A binder for this site on an HD/PDEase domain-containing protein from Eubacteriales faces a mixed chemical problem. The surface is largely helical, and its aromatic rings and methionine lie among glutamines and charged side chains. Covering the nonpolar groups also strips water from their polar neighbours, which then need new partners.

Target sequence: MYPTQEKAEALLAEARQQYDLVSQTHGRWDDHCRTAARCARAIAARCPGLDPDKAYVLGLLHDIGRRWGDGHLRHVYYGWQYMMQLGYDDAARICLTHSFQIQRMDAYIGRRDIPPQALNELEQALKAAVYDDYDRLIQLCDSIAGTDGPVDMAARMEDVRRRYGSYPQDKWDRNFELKGYFEHWAGAGLYQIVGAPRPL

Starting nanobody sequence: QVQLVESGGGLVQAGGTLKLSCAASGSISSLLSMAWYRQAPGKQRELVASIYNNGSTLYADSVKGRFTISKDNAENTLYLRMNSLKPEDTAVYYCKALELTDPGIIDYWGQGTQVTVSS

Structure prediction before any mutation:
């Protein structure tokens, strides 16, 4: 279950309004989500068996937990919970998994800023999750989505490494595996499909 | 506001069965998820099971196949049916509810109910 594009756009707009009431940074996470959505749709349109409209909606909603502010792991946990509440199970799984190219909690880059009990629940849910190609697609698109369009994947990962001090090697390698996986399926290079990368 | 009150704990022999209840005051349907957690002496509180508004459930590996979480919206009551109990299940069991509001996030906890499993 996932919402229509119209409903997803309304949810994103509402989340943006609430985010601006509580945020110190006013980051452009919604523009990032729109970039991820457009990239996901473009890739899915070239992959037989994937639904471009579903890919678009899942890309739009993957960071919806930022409705509640500038958190790190909080946006994963509360985005997952929020989509479950609305009955959008497919979107909920994407919120849960989009930062976990490696299906373990130590793959998360950032602060684990949720109560210990919530962290325990999230770990159990992550362990139990069964990834499909929409999880893989949004993970790839999240790794290349800038606020103004797609960006070079290695440059984005390097920027993350600079800001957080490290980037797990297995997660780094998995992002390139995902790129190759979808390029093979689509029959074209990633940046031929989604457009030339923009500066960071 | 939501208040949570657990009941149904007690002493039971290994292999036995217990059914825990958690009565909620207020609208249980306004909550995102409800869960059972447990805490053994000297250990951190850990998830036992969660149930979500869409009816899906999540179980810790240690209880999967033995415990069943359920919810009765008409009675505003969360349940945990515990079968094949082991001494390792001895703990205080807590009912928990999560509510996402604007702009706040609210966790509700019950007072806990003791479950003791003797060998």
């Amino acid at each position: 279950m996932y919402p229509t594009q119209e409903k997803a756009e309304a949810l994103l707009a509402e989340a943006r309004q609430q985010y601006d009431l509580v945020s110190q940074t006013h980051g452009r996470w919604d523009d990032h989500c729109r970039t991820a959505a457009r990239c996901a749709r473009a890739i899915a349109a070239r992959c037989p068996g994937l639904d471009p409209d579903k890919a678009y909606v899942l890309g739009l909603l993957h960071d919806i937990g930022r409705r509640w502010g500038d958190g790190h792991l909080r946006h994963v946990y509360y985005g997952w919970q929020y989509m479950m509440q609305l009955g959008y199970d497919d979107a909920a799984r994407i919120c849960l998994t989009h930062s976990f190219q490696i299906q373990r909690m130590d793959a998360y880059i950032g602060r684990r800023d949720i109560p210990p009990q919530a962290l325990n629940e999230l770990e159990q849910a992550l362990k139990a999750a069964v990834y499909d190609d929409y999880d893989r697609l949004i993970q790839l698109c999240d790794s290349i989505a800038g606020t103004d369009g797609p960006v070079d994947m290695a440059a984005r990962m390097e920027d993350v490494r600079r800001r957080y001090g490290s980037y797990p090697q297995d997660k780094w390698d998995r992002n390139f595996e995902l790129k190759g996986y979808f390029e093979h399926w689509a029959g074209a290079g990633l940046y031929q499909i989604v457009g030339a990368p923009r500066p960071l | 506001q939501v208040q949570l009150v657990e009941s149904g704990g007690g002493l039971v022999q290994a292999g036995g069965t217990l059914k825990l209840s958690c009565a909620a005051s207020g609208s249980i349907s306004s909550l995102l998820s409800m869960a059972w957690y447990r805490q053994a002496p000297g250990k951190q509180r850990e998830l036992v099971a969660s149930i979500y508004n869409n009816g899906s459930t999540l179980y810790a590996d240690s209880v999967k196949g033995r415990f069943t979480i359920s919810k009765d919206n008409a009675e505003n009551t969360l349940y945990l049916r515990m079968n094949s109990l082991k001494p390792e299940d001895t703990a205080v069991y807590y009912c928990k509810a999560l509510e996402l509001t604007d702009p706040g996030i609210i966790d509700y906890w019950g007072q806990g109910t003791q479950v003791t499993v003797s060998s």

All structures and outcomes here are computed, and none has been tested by experiment. Numbering is sequential along each chain and follows no antibody scheme. Target residues are always marked as such, and all others belong to the binder.

## Step 1: Positions 100 and 102

My guess from the modelling is that Leu100 to Lys with Asp102 to Ser greatly weakens binding. In the starting CDR3, Leu100 lies against target Trp68, Tyr78 and Tyr82, while Asp102 touches target Gln18 and forms a salt bridge with target Arg67. The variant has no reliable pose. Placing a charge among rings and removing an ion pair could each be costly. The starting design remains the running best.

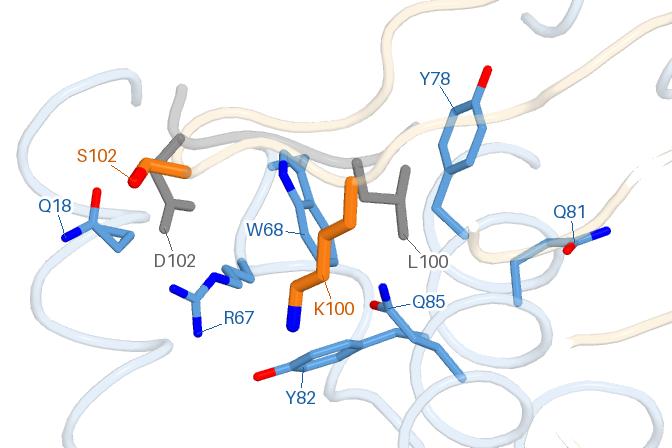
Leu100 to Lys and Asp102 to Ser, overlaid on the earlier pose near target Arg67, Trp68, Tyr78 and Tyr82, with old side chains gray, new ones orange and target residues blue. These views use one predicted model apiece and draw its polar contacts as dashes; the text follows the consensus of the predictions, so the two can differ.

## Step 2: Positions 59 and 102

If Tyr59 to Pro and Asp102 to Met are made, predicted binding is much poorer. Neutral Met102 only grazes target Gln18 and Arg67, and Ile105 loses contact with target Trp68. In CDR2, Pro59 gives up a faint contact with target Gln124 and may also distort the strand. Neither mutation is kept.

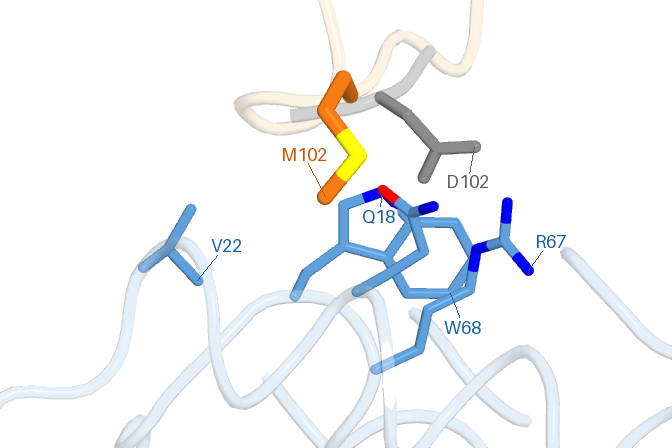
Asp102 to Met beside target Gln18, Val22, Arg67 and Trp68.

## Step 3: Positions 58 and 59

With Leu58 to Arg and Tyr59 to Leu, the binder is predicted to hold the target far less firmly. Leu58 of CDR2 rests on target Gln124 and Ala125, a patch that probably suits a hydrocarbon better than a long, charged side chain. No dependable pose emerges to confirm this, and the pair is dropped.

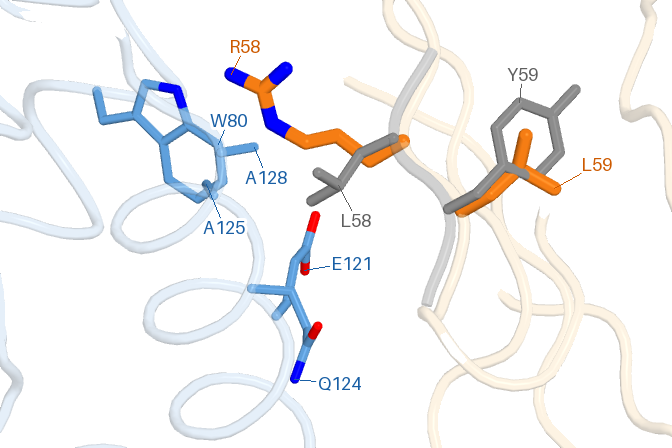
Leu58 to Arg and Tyr59 to Leu near target Glu121, Gln124 and Ala125.

## Step 4: Positions 31 and 52

The variant with Leu31 to Phe and Tyr52 to Phe badly underperforms the running best in predicted binding. Leu31, in CDR1, makes no lasting target contact. Tyr52, in CDR2, lies against target Trp80, Gln81 and Met84 and hydrogen-bonds to target Glu121. Phenylalanine lacks the hydroxyl for that bond, a plausible cause, although the pose is uncertain. Both mutations are discarded.

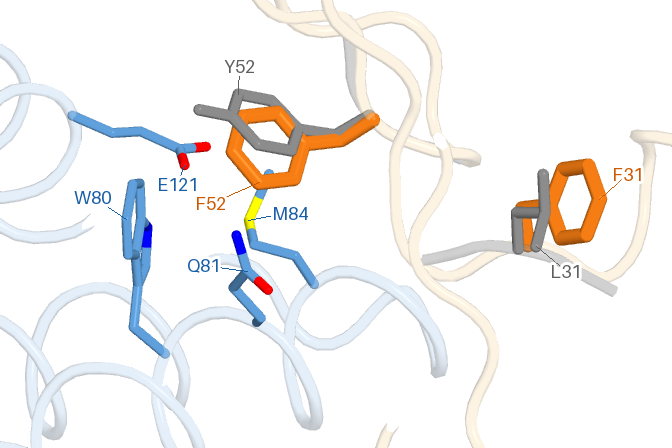
Tyr52 to Phe and Leu31 to Phe with target Trp80, Gln81, Met84 and Glu121.

## Step 5: Positions 50 and 102

Introducing Ser50 to Tyr and Asp102 to His sharply decreases predicted affinity. The small Ser50 of CDR2 hydrogen-bonds to target Glu121, where a tyrosine ring may not fit, and histidine offers target Arg67 no negative charge. The variant cannot be placed with confidence, and the running best stands.

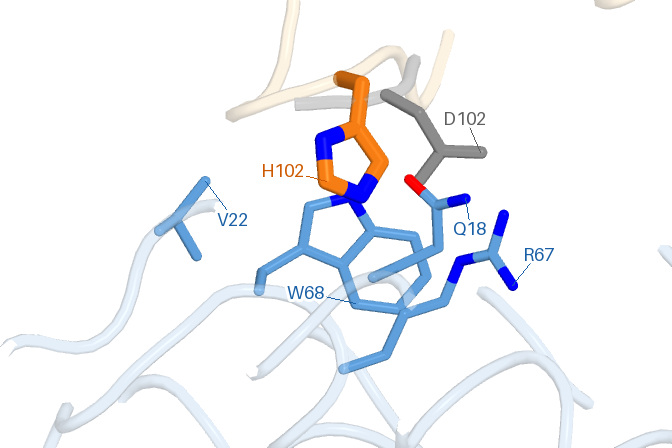
Asp102 to His near target Gln18, Arg67 and Trp68.

## Step 6: Positions 98 and 100

Due to Leu98 to Lys and Leu100 to Val, the modelled interaction is reinforced. Where Leu98 of CDR3 simply rests on target Tyr77 and Gln81, lysine hydrogen-bonds to both and forms a salt bridge with target Glu121. Its amine appears well matched to this polar cluster. Val100 leaves target Tyr78 but keeps target Trp68 and Tyr82, adds target Gln81 and Gln85, and bonds to the latter through its backbone.

Nearby, Ser33 and Ser50 lose their hydrogen bonds to target Gln81 and Glu121, while the Asp102 backbone gains one to target Trp68. The mutations share the credit, and this variant becomes the running best.

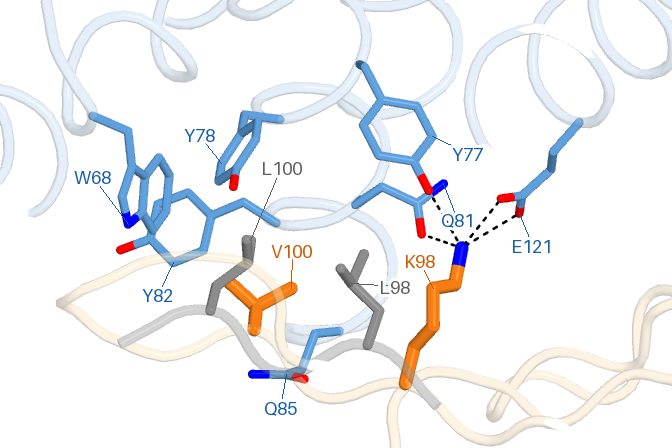
Leu98 to Lys and Leu100 to Val among target Trp68, Tyr77, Gln81, Tyr82 and Glu121.

## Step 7: Positions 102 and 104

I expect that Asp102 to Arg with Gly104 to Tyr weakens binding severely. Arginine would confront target Arg67 with a like charge. Gly104 of CDR3 only brushes target Trp68 and Tyr78, and a large ring might crowd them. These are inferences without a trustworthy pose, and neither mutation is retained.

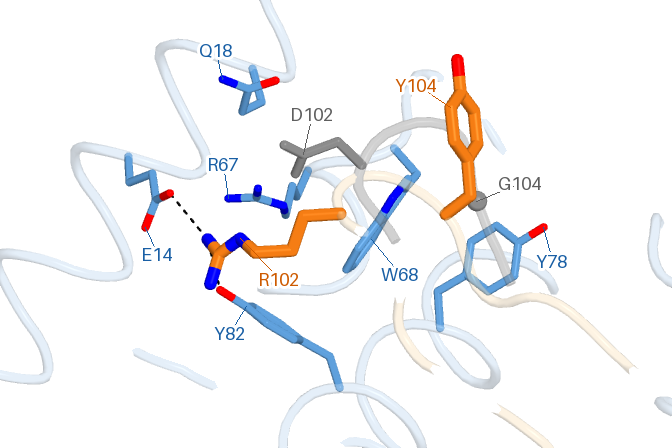
Asp102 to Arg and Gly104 to Tyr near target Arg67, Trp68 and Tyr78.

## Step 8: Positions 58 and 102

If Leu58 to Asp and Asp102 to Met are made, computed binding is far poorer. Aspartate would set a charge against the methyl group of target Ala125, while methionine again forfeits the ion pair with target Arg67. The model finds no convincing arrangement, and the running best is unchanged.

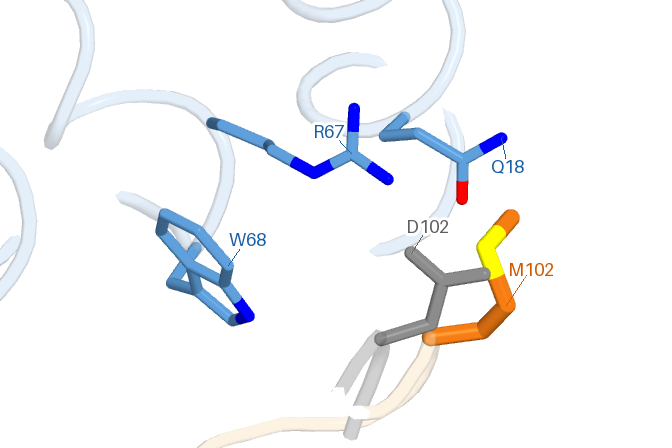
Asp102 to Met with target Gln18, Arg67 and Trp68.

## Step 9: Positions 52 and 104

With Tyr52 to Phe and Gly104 to Tyr, the binder is expected to hold the target much less firmly. The hydroxyl that serves target Glu121 is again removed, and bulk is again added beside target Trp68 and Tyr78. With no settled pose, the two effects cannot be separated. The pair is set aside.

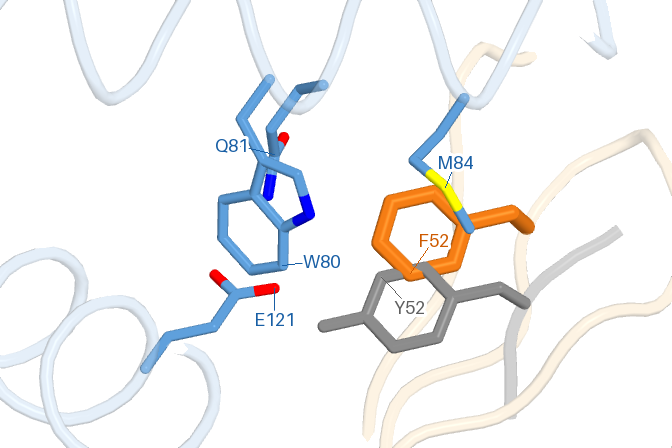
Tyr52 to Phe beside target Trp80, Gln81, Met84 and Glu121.

## Step 10: Positions 99 and 101

The variant with Glu99 to Tyr and Thr101 to Tyr falls far short of the running best in predicted binding. In CDR3, Glu99 scarcely reaches target Gln85, and Thr101 bonds to target Trp68 through its backbone, as tyrosine could in principle do. These contacts do not explain the result, though the added rings might reshape the loop. The pose is unresolved, and neither mutation is kept.

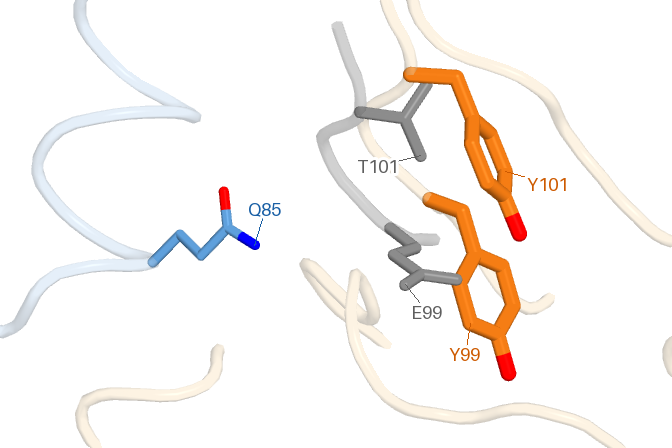
Glu99 to Tyr and Thr101 to Tyr with target Gln85.

## Step 11: Positions 100 and 103

Introducing Val100 to Leu and Pro103 to Glu increases predicted affinity. The restored leucine regains target Tyr78 while keeping target Trp68, Tyr82 and Gln85. It gives up target Gln81 and the backbone bond to target Gln85, and Leu32 leaves target Met84. Its extra length may fill the aromatic patch better.

Glu103, in CDR3, skims target Trp68 as proline does and also approaches target Arg74. It forms no salt bridge, though a loose attraction is possible. Both mutations enter the running best.

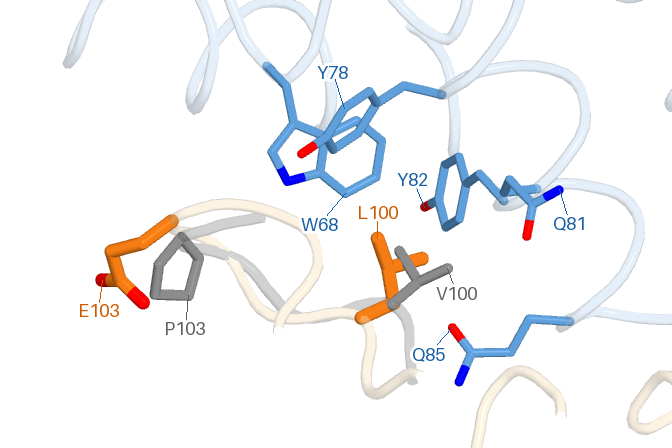
Val100 to Leu and Pro103 to Glu near target Trp68, Tyr78, Tyr82 and Gln85.

## Step 12: Positions 56 and 102

Due to Ser56 to Gly and Asp102 to Leu, the predicted interaction is undermined. Leu102 keeps the backbone bond to target Trp68 but cannot pair with target Arg67, the likelier cost. In CDR2, Gly56 loses only a marginal contact with target Met84, and Asn53 gains a hydrogen bond to the backbone of target Gln85. The variant is not carried forward.

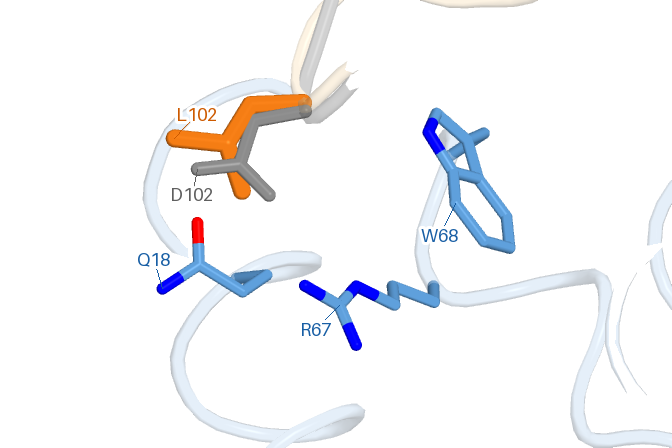
Asp102 to Leu beside target Gln18, Arg67 and Trp68.

## Step 13: Positions 53 and 99

My reading of the prediction is that Asn53 to Ile with Glu99 to Arg strengthens binding. Asn53 hardly meets target Gln85, whereas isoleucine settles against it, and neighbouring Asn54 now lies on target Met84. A branched hydrocarbon may cover the glutamine's methylene groups better. Neither residue at position 99 makes a stable target contact, so any contribution from the charge reversal is unexplained. This variant becomes the running best.

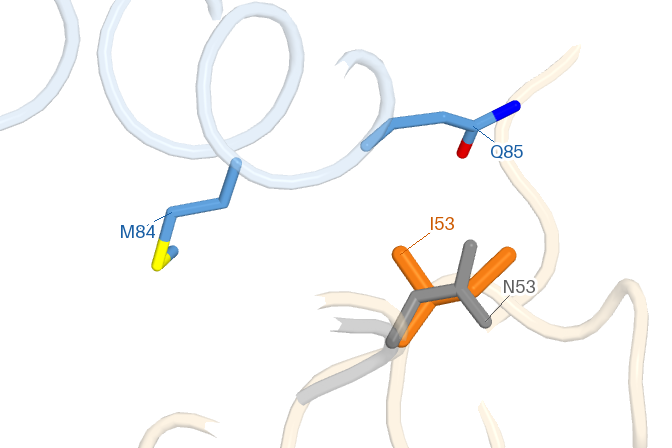
Asn53 to Ile with target Met84 and Gln85.

## Step 14: Positions 52 and 105

If Tyr52 to Leu and Ile105 to Phe are made, binding is predicted to be much poorer. Leu52 keeps target Met84 but loses target Trp80 and the hydrogen bond to target Glu121. In CDR3, Phe105 covers target Tyr77, Tyr78 and Gln81 as isoleucine does, but without the backbone bond to target Tyr78.

Although Leu100 gains contacts, the framework residues Tyr37 and Leu47 lose their hydrogen bonds to target Gln117 and Asn120, suggesting that the whole binder shifts. The running best stays.

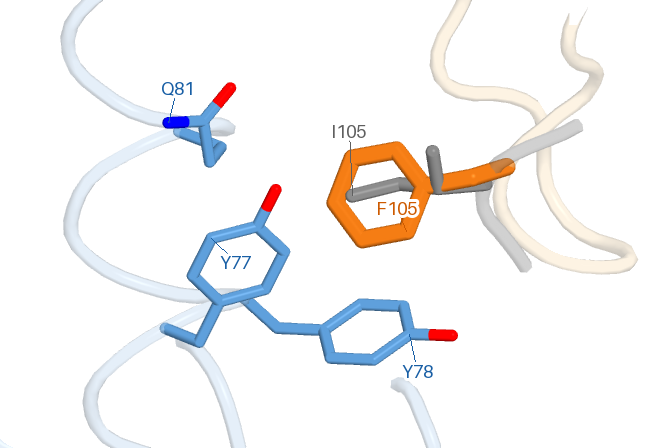
Ile105 to Phe against target Tyr77, Tyr78 and Gln81.

## Step 15: Positions 98 and 103

With Lys98 to Gln and Glu103 to Ser, the modelled binder holds the target less firmly. Gln98 still hydrogen-bonds to target Tyr77 but loses target Gln81 and the salt bridge to target Glu121, which Lys96 takes up. Asn54 also leaves target Met84. Ser103 remains as peripheral as glutamate, so position 98 is the more probable cause. Neither mutation is adopted.

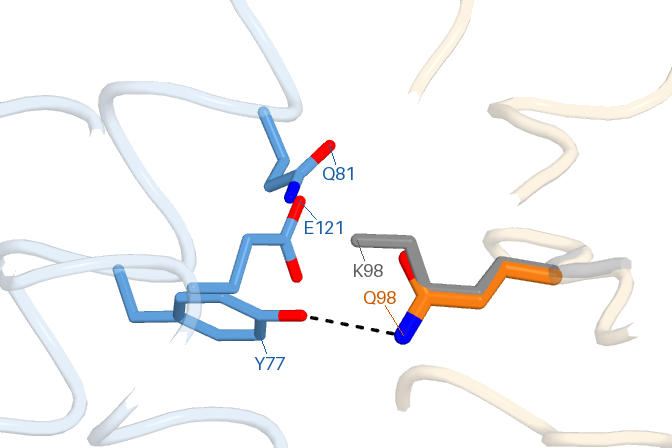
Lys98 to Gln among target Tyr77, Gln81 and Glu121.

## Step 16: Positions 59 and 104

The variant with Tyr59 to Phe and Gly104 to Asp roughly parallels the running best in predicted binding. Phe59 grazes target Gln124 just as tyrosine does. Asp104 adds a salt bridge to target Arg74 and a hydrogen bond to target Tyr78, yet no net gain follows. Desolvating the carboxylate or losing glycine's flexibility may offset the new bonds. The running best is retained.

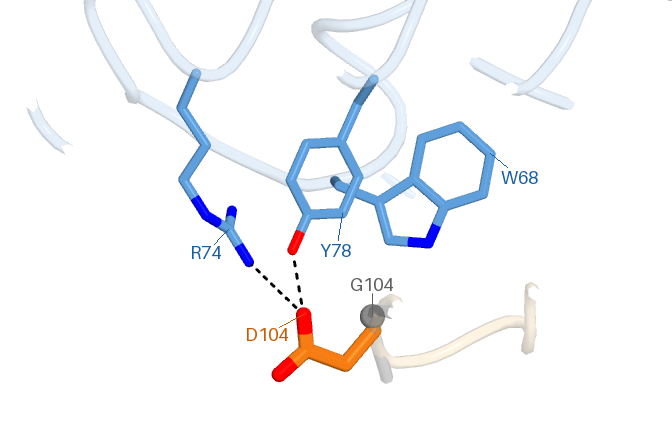
Gly104 to Asp near target Trp68, Arg74 and Tyr78.

## Step 17: Positions 52 and 105

Introducing Tyr52 to Phe and Ile105 to Asn greatly decreases predicted affinity. Phe52 still lies on target Trp80 and Met84 but loses the bond to target Glu121. Asn105 keeps its contacts with target Tyr78 and hydrogen-bonds to target Gln81, yet no longer covers target Tyr77. Ile53, Asn54 and Leu58 also lose packing. The missing hydroxyl and the smaller nonpolar surface may both matter, and the pair is discarded.

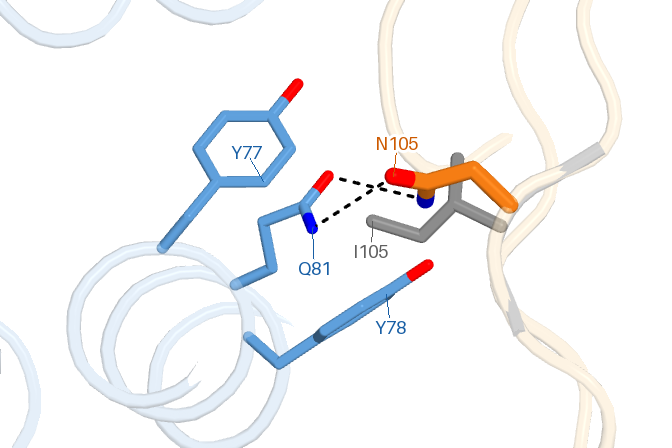
Ile105 to Asn beside target Tyr77, Tyr78 and Gln81.

## What the target asks of a binder

The best design overall comes from step 13 and carries Asn53 to Ile, Leu98 to Lys, Glu99 to Arg and Pro103 to Glu. Its interface is modelled with confidence, and its predicted binding is far better than that of the start.

Final sequence: QVQLVESGGGLVQAGGTLKLSCAASGSISSLLSMAWYRQAPGKQRELVASIYINGSTLYADSVKGRFTISKDNAENTLYLRMNSLKPEDTAVYYCKAKRLTDEGIIDYWGQGTQVTVSS

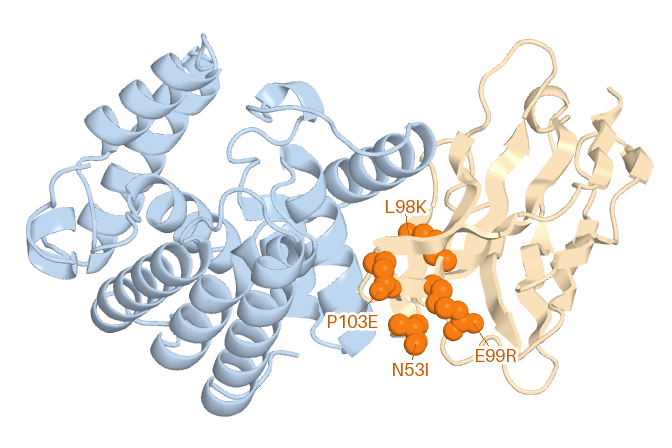
The whole final complex, with the target pale blue, the binder pale orange and side chains that differ from the start as orange spheres.

Every mutation comes paired with another, so individual preferences are inferred. The predictions favor a lysine at 98 for target Tyr77, Gln81 and Glu121, and an aspartate at 102 for target Arg67. They favor tyrosine at 52, whose ring covers target Trp80 and Met84 while its hydroxyl reaches target Glu121.

Aliphatic side chains suit the remaining patches: Leu100 and Ile105 on the target's aromatic rings, Ile53 on target Gln85, and Leu58 on target Gln124 and Ala125. Leu32, Asn54, the Thr101 backbone and the framework residues Tyr37, Leu47 and Trp109 complete the interface.

The predictions argue against replacing Tyr52 or Asp102, removing the charge at 98, placing charges at 58 or 100, and putting bulky rings at 50, 101, 104 or 105. They also suggest that an extra salt bridge at the edge of the site need not improve binding.